Scientist: A tyrosine in one of the target's loops lies against both helices of this 70-residue minibinder. The target is adenine phosphoribosyltransferase from Alphaproteobacteria.

Target sequence: MSDNADLAALIRNIPDHPKPGIMFRDVSSLLLDAGGYRTTIDRLAALVDPDTELVAGIEARGFIVASGIAYALGLGQLMLRKPGKLPGEKIGIDYTLEYGTDRIEMHVGHVKPDQKVLLVDDLIATGGTALAGLDLIRQGGGKVEQALFIVDLPDLGGAKKLRAQNIRVDALMGFNGD

Starting binder: QQFPEIEDETAADQFLGAQVSKMKRDYREAEKLGGAEREEATAEIDQEFREFMEELRADFEEFQRARRQQ

Computed backbone of the complex, before any changes:
């Protein structure tokens, strides 16, 4: 249970992709497997703080994970979205990555003051997008005290950056550079 | 375009993570060398990373441009 080797075995590893010497970890093969997906959601849901009131997913694959957790726990979910021409009032945050800049948004008022929000994505690597999501929820008035992921890439330090924000961070599995 | 598989930000992050992991392995091998050989190997690793980052940044920008146009 704690090492999640059964779930890790469902991850398709694609060698030399996109370049020689690189191993790509394809989470989609885990999500495709019905038992794998159910087990992934059940194990993530078991880690969620019991006073959690809302589950926030980061577009797009984070929605898949957030939806499963929210359903399993009887909670609503918040969409943290990439920029688009959606009707309604939105707030957003710009953020910097090693390879560029980007932006995420949410609707004004979808987080209640001091609401306890779980932050979720499928994978954490550099942490830039997850930190932006955390900051955006907090700007909206919510509290983020926990973040959950299926996969961590510890060599990039994203989980460490999140933990420095005094939040609990867990992932079901990690892939190191060895 | 050198990263045709950038379909979202997570893919770009994973490519960076894999390159960092490769770079760490390459540095460990270079440490087994001495003197000028080690310095030359280290410089080549650094150059490869710079080229990788240039390509990644360019392809990520192209991905973002395409996303804005749909």
């Amino acid at each position: 249970m704690s090492d999640n080797a059964d779930l890790a075995a469902l991850i398709r590893n694609i060698p030399d992709h996109p370049k020689p010497g690189i191993m790509f970890r394809d989470v989609s093969s885990l999500l495709l497997d019905a038992g794998g997906y159910r087990t992934t959601i059940d194990r993530l849901a078991a880690l969620v703080d019991p006073d959690t009131e809302l589950v926030a997913g980061i577009e797009a694959r984070g929605f898949i994970v957030a939806s499963g957790i929210a359903y399993a726990l009887g909670l609503g979910q918040l969409m943290l979205r990439k920029p688009g021409k959606l009707p309604g009032e939105k707030i957003g945050i710009d953020y910097t990555l090693e390879y560029g800049t980007d932006r995420i948004e949410m609707h004004v008022g979808h987080v209640k003051p001091d609401q306890k929000v779980l932050l979720v994505d499928d994978l954490i690597a550099t942490g830039g997008t997850a930190l932006a999501g955390l900051d955006l929820i907090r700007q909206g008035g919510g509290k983020v005290e926990q973040a959950l992921f299926i996969v961590d890439l510890p060599d990039l330090g994203g989980a460490k950056k999140l933990r420095a924000q005094n939040i609990r961070v867990d992932a079901l599995m990690g892939f190191n550079g060895d | 375009q050198q990263f045709p598989e950038i379909e979202d930000e997570t893919a770009a992050d994973q490519f960076l993570g894999a390159q960092v992991s490769k770079m760490k392995r390459d540095y460990r091998e270079a440490e087994k060398l001495g003197g000028a050989e080690r310095e030359e190997a280290t410089a080549e690793i650094d150059q490869e990373f710079r080229e990788f980052m240039e390509e990644l940044r360019a392809d990520f920008e192209e991905f973002q441009r395409a996303r804005r146009q749909q």

Colleague: That is target Y99, surrounded by binder A12, D13 and L16 from helix 1 and M53, L56, R57 and F60 from helix 2. All structures and binding effects here are computed, not measured. Each design is built on the best so far, the incumbent, and compared with it.

Scientist: Is binding better after G17A, or not?

Colleague: Not better; it is predicted to be unchanged. In helix 1, G17 only grazes target L156, while alanine's methyl rests against target L153 and L156. Binder D13 and R28 lose their links to target T126 and D178, which may offset that gain. Glycine stays.

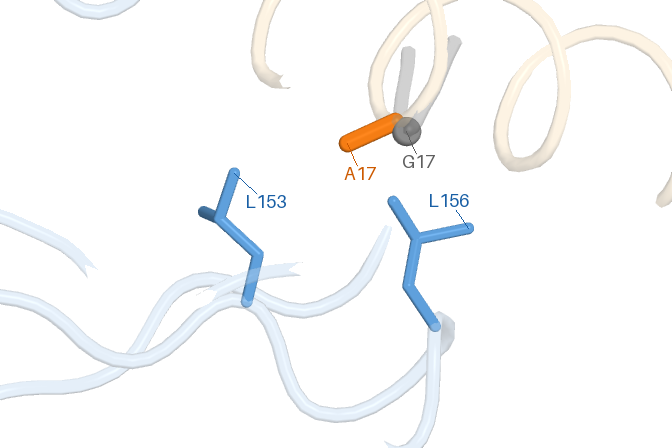
G17A beside target L153 and L156, with the old side chain gray, the new one orange and target residues blue. The close-ups each come from a single predicted structure, whose polar contacts are dashed; a bond that most other predictions lack is treated as absent in the text.

Scientist: Where does D8H/R67M stand relative to the incumbent?

Colleague: Behind it in predicted binding. Loop residue D8 forms a salt bridge with target R61, and R67 in helix 2 forms one with target D102. Histidine and methionine keep neither, merely brushing target R61 and K85. Losing the charge pairs is the likely cost, though I can't apportion it.

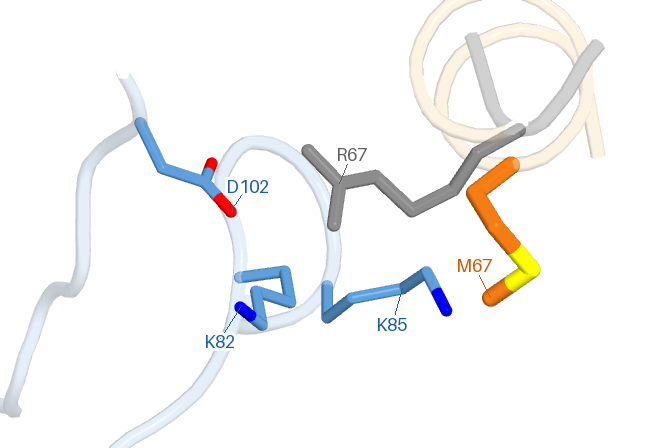
R67M with target K82, K85 and D102.

Scientist: Does F15Y do anything to binding at all?

Colleague: Not really, it's modelled as neutral. Either ring at this helix 1 position lies against target P18 and F24, and the added hydroxyl finds no partner in this design. It isn't kept.

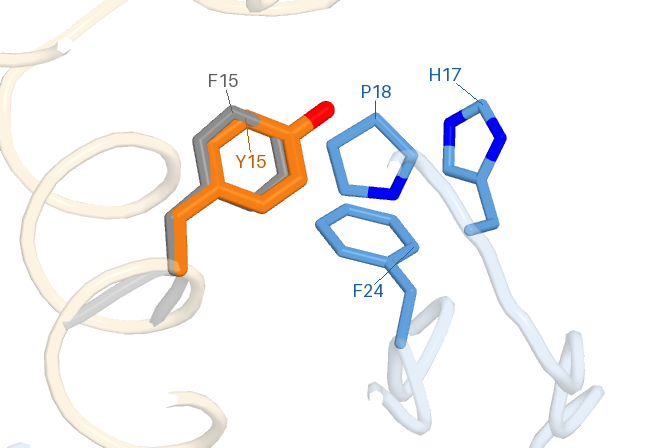
F15Y with target H17, P18 and F24.

Scientist: Is M53N bad news for binding?

Colleague: Yes, predicted binding is far worse. M53 reaches from helix 2 to target E98 and Y99, whereas the shorter, polar asparagine makes no lasting contact. I infer that this loop needs a long nonpolar side chain against it.

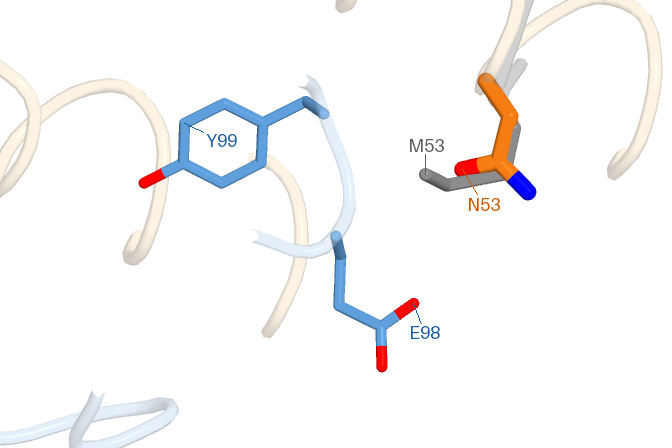
M53N with target E98 and Y99.

Scientist: Is T10S something I'd regret ordering?

Colleague: Not really; expected binding is unchanged. T10 in helix 1 leans on target R61 and L123. Serine, a methyl smaller, gives that up and hydrogen-bonds to target D122. It looks like an even trade, so threonine stays.

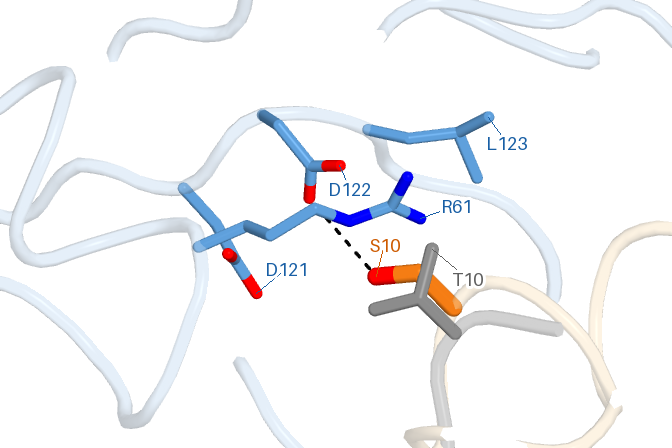
T10S with target R61, D122 and L123.

Scientist: Is the F3L design going to bind worse?

Colleague: No, about equally, by prediction. Both side chains reach target P18 from the binder's opening loop. Elsewhere, binder D13 lets go of target T126, and binder Q14 of target L153, at no evident cost. The incumbent stands.

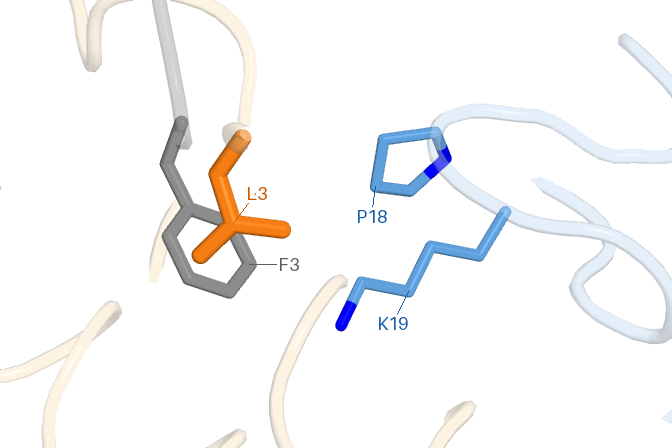
F3L with target P18 and K19.

Scientist: Is binding better after K24A/Q64H, or not?

Colleague: It's predicted to be far worse. K24 in helix 1 forms a salt bridge with target D155, and Q64 in helix 2 hydrogen-bonds to the backbone of target T101. Alanine cannot make that bridge, but the altered binder has no reliable placement on the target, so I can't read new contacts or blame either change alone.

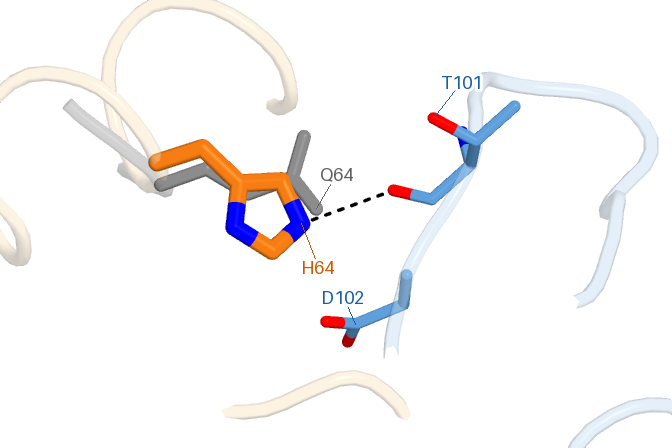
Q64H with target T101 and D102.

Scientist: Where does Q2Y stand against the incumbent?

Colleague: Level with it in computed binding. Q2 in the opening loop hardly reaches target K19, while tyrosine lies along it and adds a hydrogen bond. Contacts this near a chain end may be too mobile to pay off. Glutamine stays.

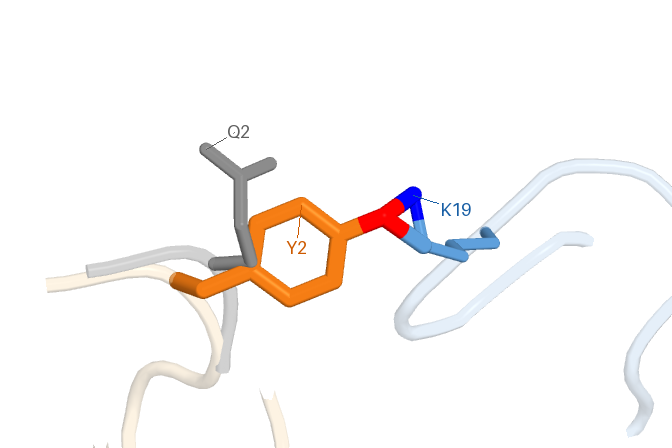
Q2Y with target K19.

Scientist: Does F15L do anything to binding?

Colleague: Not really, the prediction is neutral. Leucine covers target P18 and F24 as phenylalanine does, suggesting that this patch needs a hydrophobic partner but not necessarily an aromatic one. The incumbent stands.

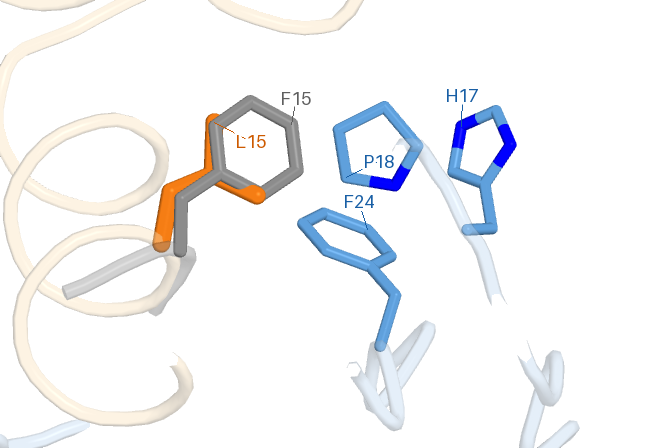
F15L with target H17, P18 and F24.

Scientist: Is Q2I/K24N bad news?

Colleague: Neither good nor bad for predicted binding, so it isn't kept. Isoleucine only skims target P18 and K19, and asparagine loses the salt bridge to target D155. That bridge seems dispensable here, which casts suspicion on Q64H in the earlier pair, although alanine and asparagine need not behave alike.

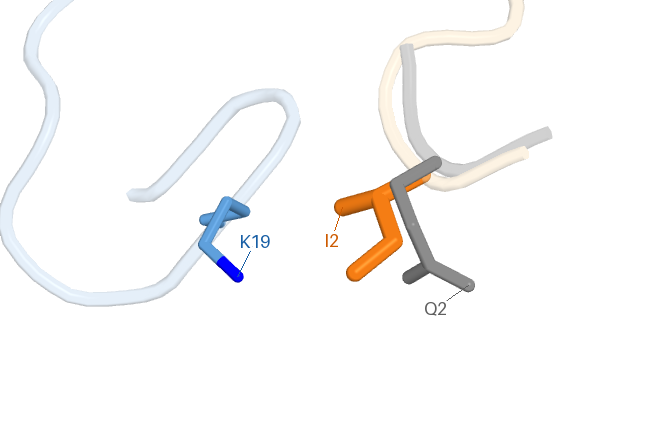
Q2I with target K19.

Scientist: Would I regret ordering V20D?

Colleague: Not really; modelled binding is unchanged. V20 in helix 1 sits against target L156, which aspartate scarcely touches. A charge beside a leucine might be expected to hurt, and the contacts don't explain the tolerance. The starting binder remains the incumbent.

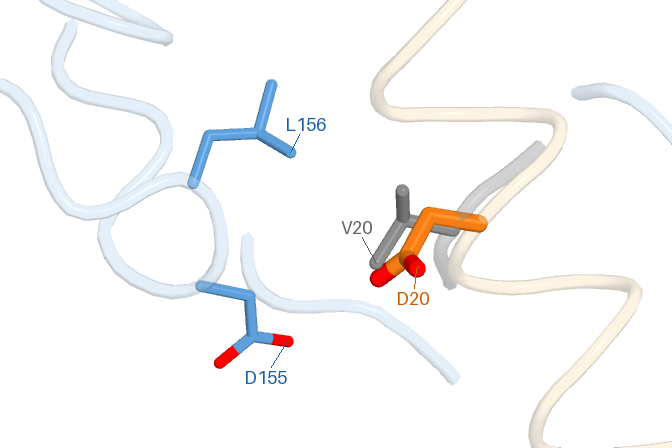
V20D with target D155 and L156.

Scientist: Is Q14L/F15Y going to bind worse?

Colleague: No, it's predicted to bind better, and becomes the incumbent. In helix 1, Q14 touches target F24, R25 and L153 and hydrogen-bonds to that arginine's backbone. Leucine gives up the bond and target L153 but adds target V27 and L123, nonpolar neighbors that plausibly suit it. Y15 keeps target P18 and F24 and now hydrogen-bonds to target H17. Since F15Y alone is neutral, Q14L appears necessary for the gain, though the two may cooperate.

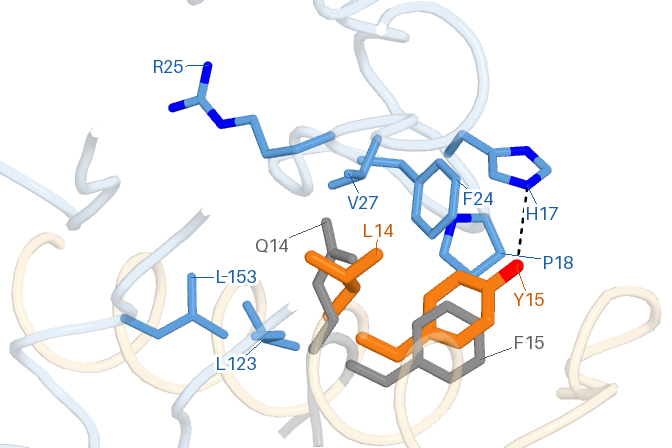
Q14L/F15Y with target H17, P18, F24, R25, V27, L123 and L153.

Scientist: Is binding better after A18R, or not?

Colleague: It's worse, as computed. A18 in helix 1 just brushes target I22 and M23. Arginine presses against target I22 and D178 and hydrogen-bonds to the backbones of target G21 and D178. However, binder T10, L14 and Q19 each lose packing, so its bulk may unseat the helix.

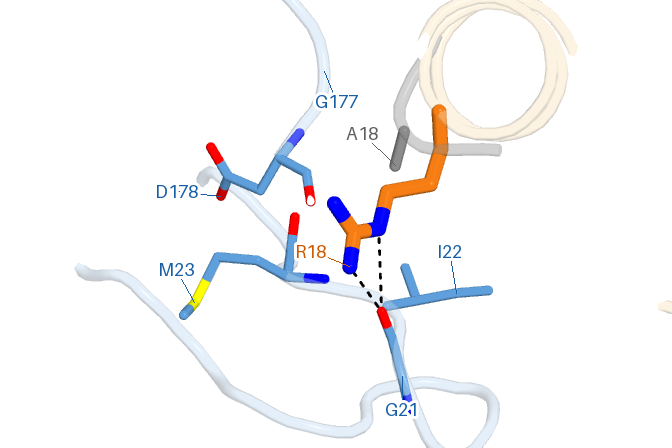
A18R with target G21, I22, M23 and D178.

Scientist: Where does A18G stand relative to the incumbent?

Colleague: Ahead in predicted binding, so it is carried forward. Glycine, like alanine, only grazes target I22 and M23. Farther off, binder F3 gains target K19 and binder P4 gains target H17 and P18, while binder E9 and T10 lose some packing. Glycine usually costs helix stability, but removing the methyl may let the binder settle better.

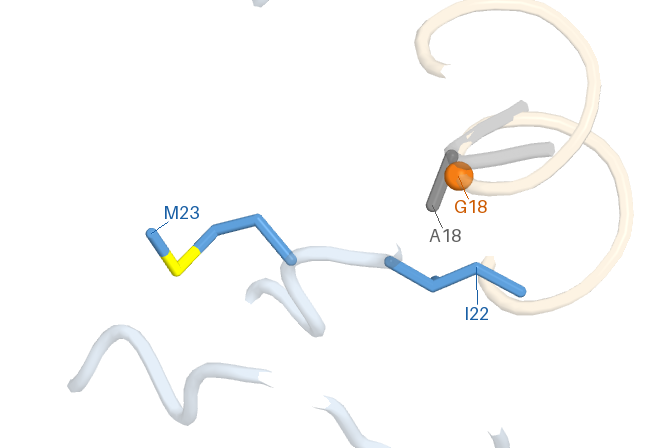
A18G with target I22 and M23.

Scientist: Does G18F/V20Y do anything to binding?

Colleague: Yes, it greatly weakens predicted binding. Phenylalanine lies against target I22, which glycine barely reaches, while tyrosine abandons valine's contact with target L156 and only skims target E98. Binder T10 also loses its hydrogen bond to target D122. Crowding at position 18 would fit the arginine result, but either ring could be responsible.

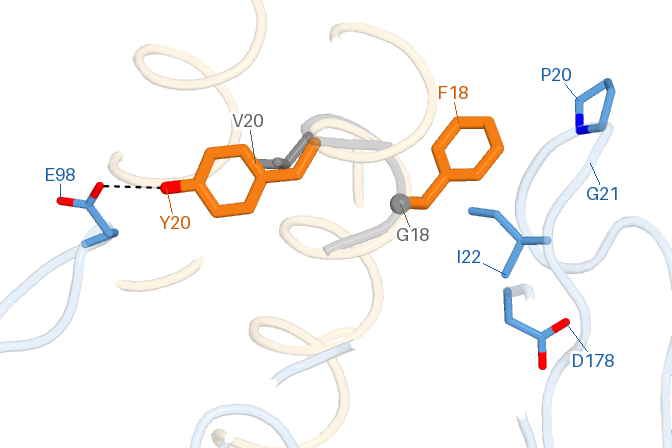
G18F/V20Y with target I22, E98 and D178, the old binder laid onto the new pose.

Scientist: Is F3L bad news on this incumbent?

Colleague: No, it's good news for predicted binding, and it's kept. Leucine touches target P18 and K19 just as phenylalanine does, so local contacts don't explain it. Elsewhere, binder Y15 regains its hydrogen bond to target H17, and binder L14 and F60 gain target L153 and D102, respectively. The same change is neutral on the starting binder, so its value seems to depend on the surrounding sequence.

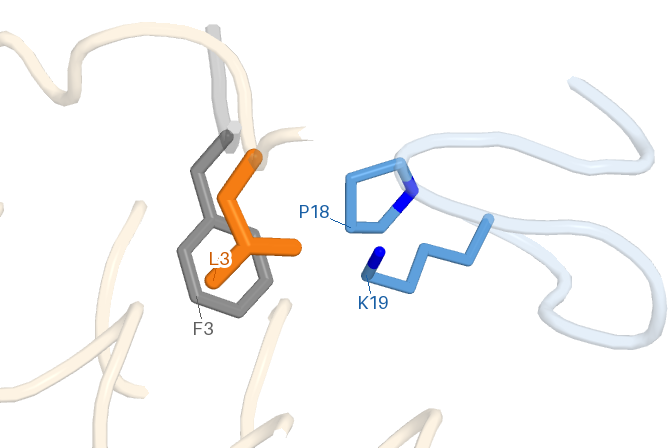
F3L with target P18 and K19.

Scientist: Would I regret ordering G17A in this background?

Colleague: Not really; expected binding is unchanged. Alanine turns glycine's glancing contact with target L153 and L156 into proper packing, again without benefit. Glycine stays.

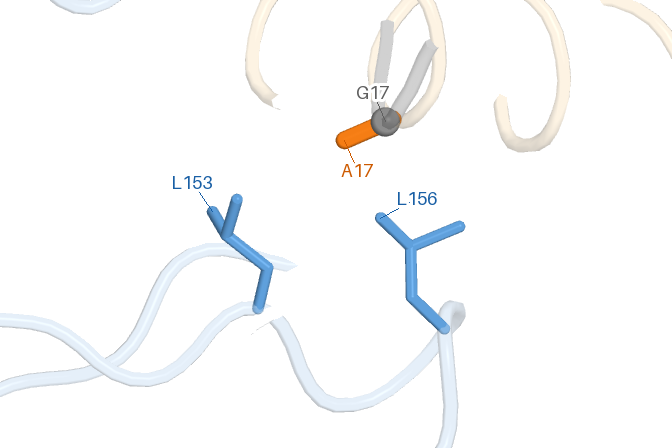
G17A with target L153 and L156.

Scientist: Is Q19M/L33K going to bind worse?

Colleague: No, about equally in the predictions, and it isn't kept. Methionine in helix 1 meets target I22 as glutamine does. Position 33, in a binder loop, has no stable target contact as either leucine or lysine.

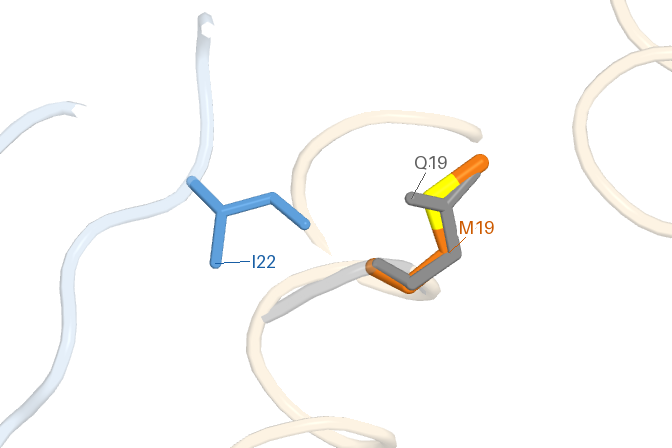
Q19M with target I22.

Scientist: Which design is best overall?

Colleague: The one carrying F3L/Q14L/F15Y/A18G. It is predicted to bind far better than the start, with a confidently modelled interface.

Final binder: QQLPEIEDETAADLYLGGQVSKMKRDYREAEKLGGAEREEATAEIDQEFREFMEELRADFEEFQRARRQQ

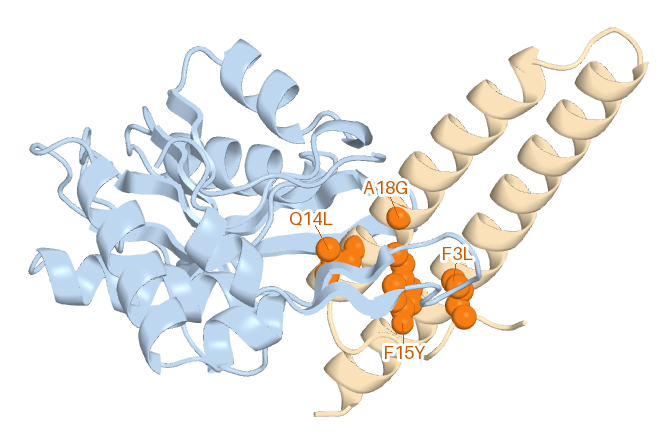
The whole final complex, target pale blue and binder pale orange, with side chains that differ from the start as orange spheres.

Scientist: So what does this target want from a binder?

Colleague: The predictions favor nonpolar cover in two places. One is the target's E98 and Y99, where binder position 53 does far better as methionine than as asparagine. The other surrounds target F24, where leucine at binder position 14 does well alongside tyrosine at 15, which can hydrogen-bond to target H17. They also favor glycine at binder position 18 and, with those in place, leucine at 3.

Around those patches, they favor keeping binder D8 and R67 opposite target R61 and D102, and probably binder Q64 against the backbone of target T101, though that evidence comes from paired changes. Binder positions 2, 10, 17, 19 and 33 tolerate the substitutions tried, and 20 and 24 tolerate some. Avoid a short polar residue at 53, bulk at 18, and removing the charges at 8 and 67 together. Avoid also judging a side chain by its own new contacts, because predicted binding can stay level or fall even as it gains them.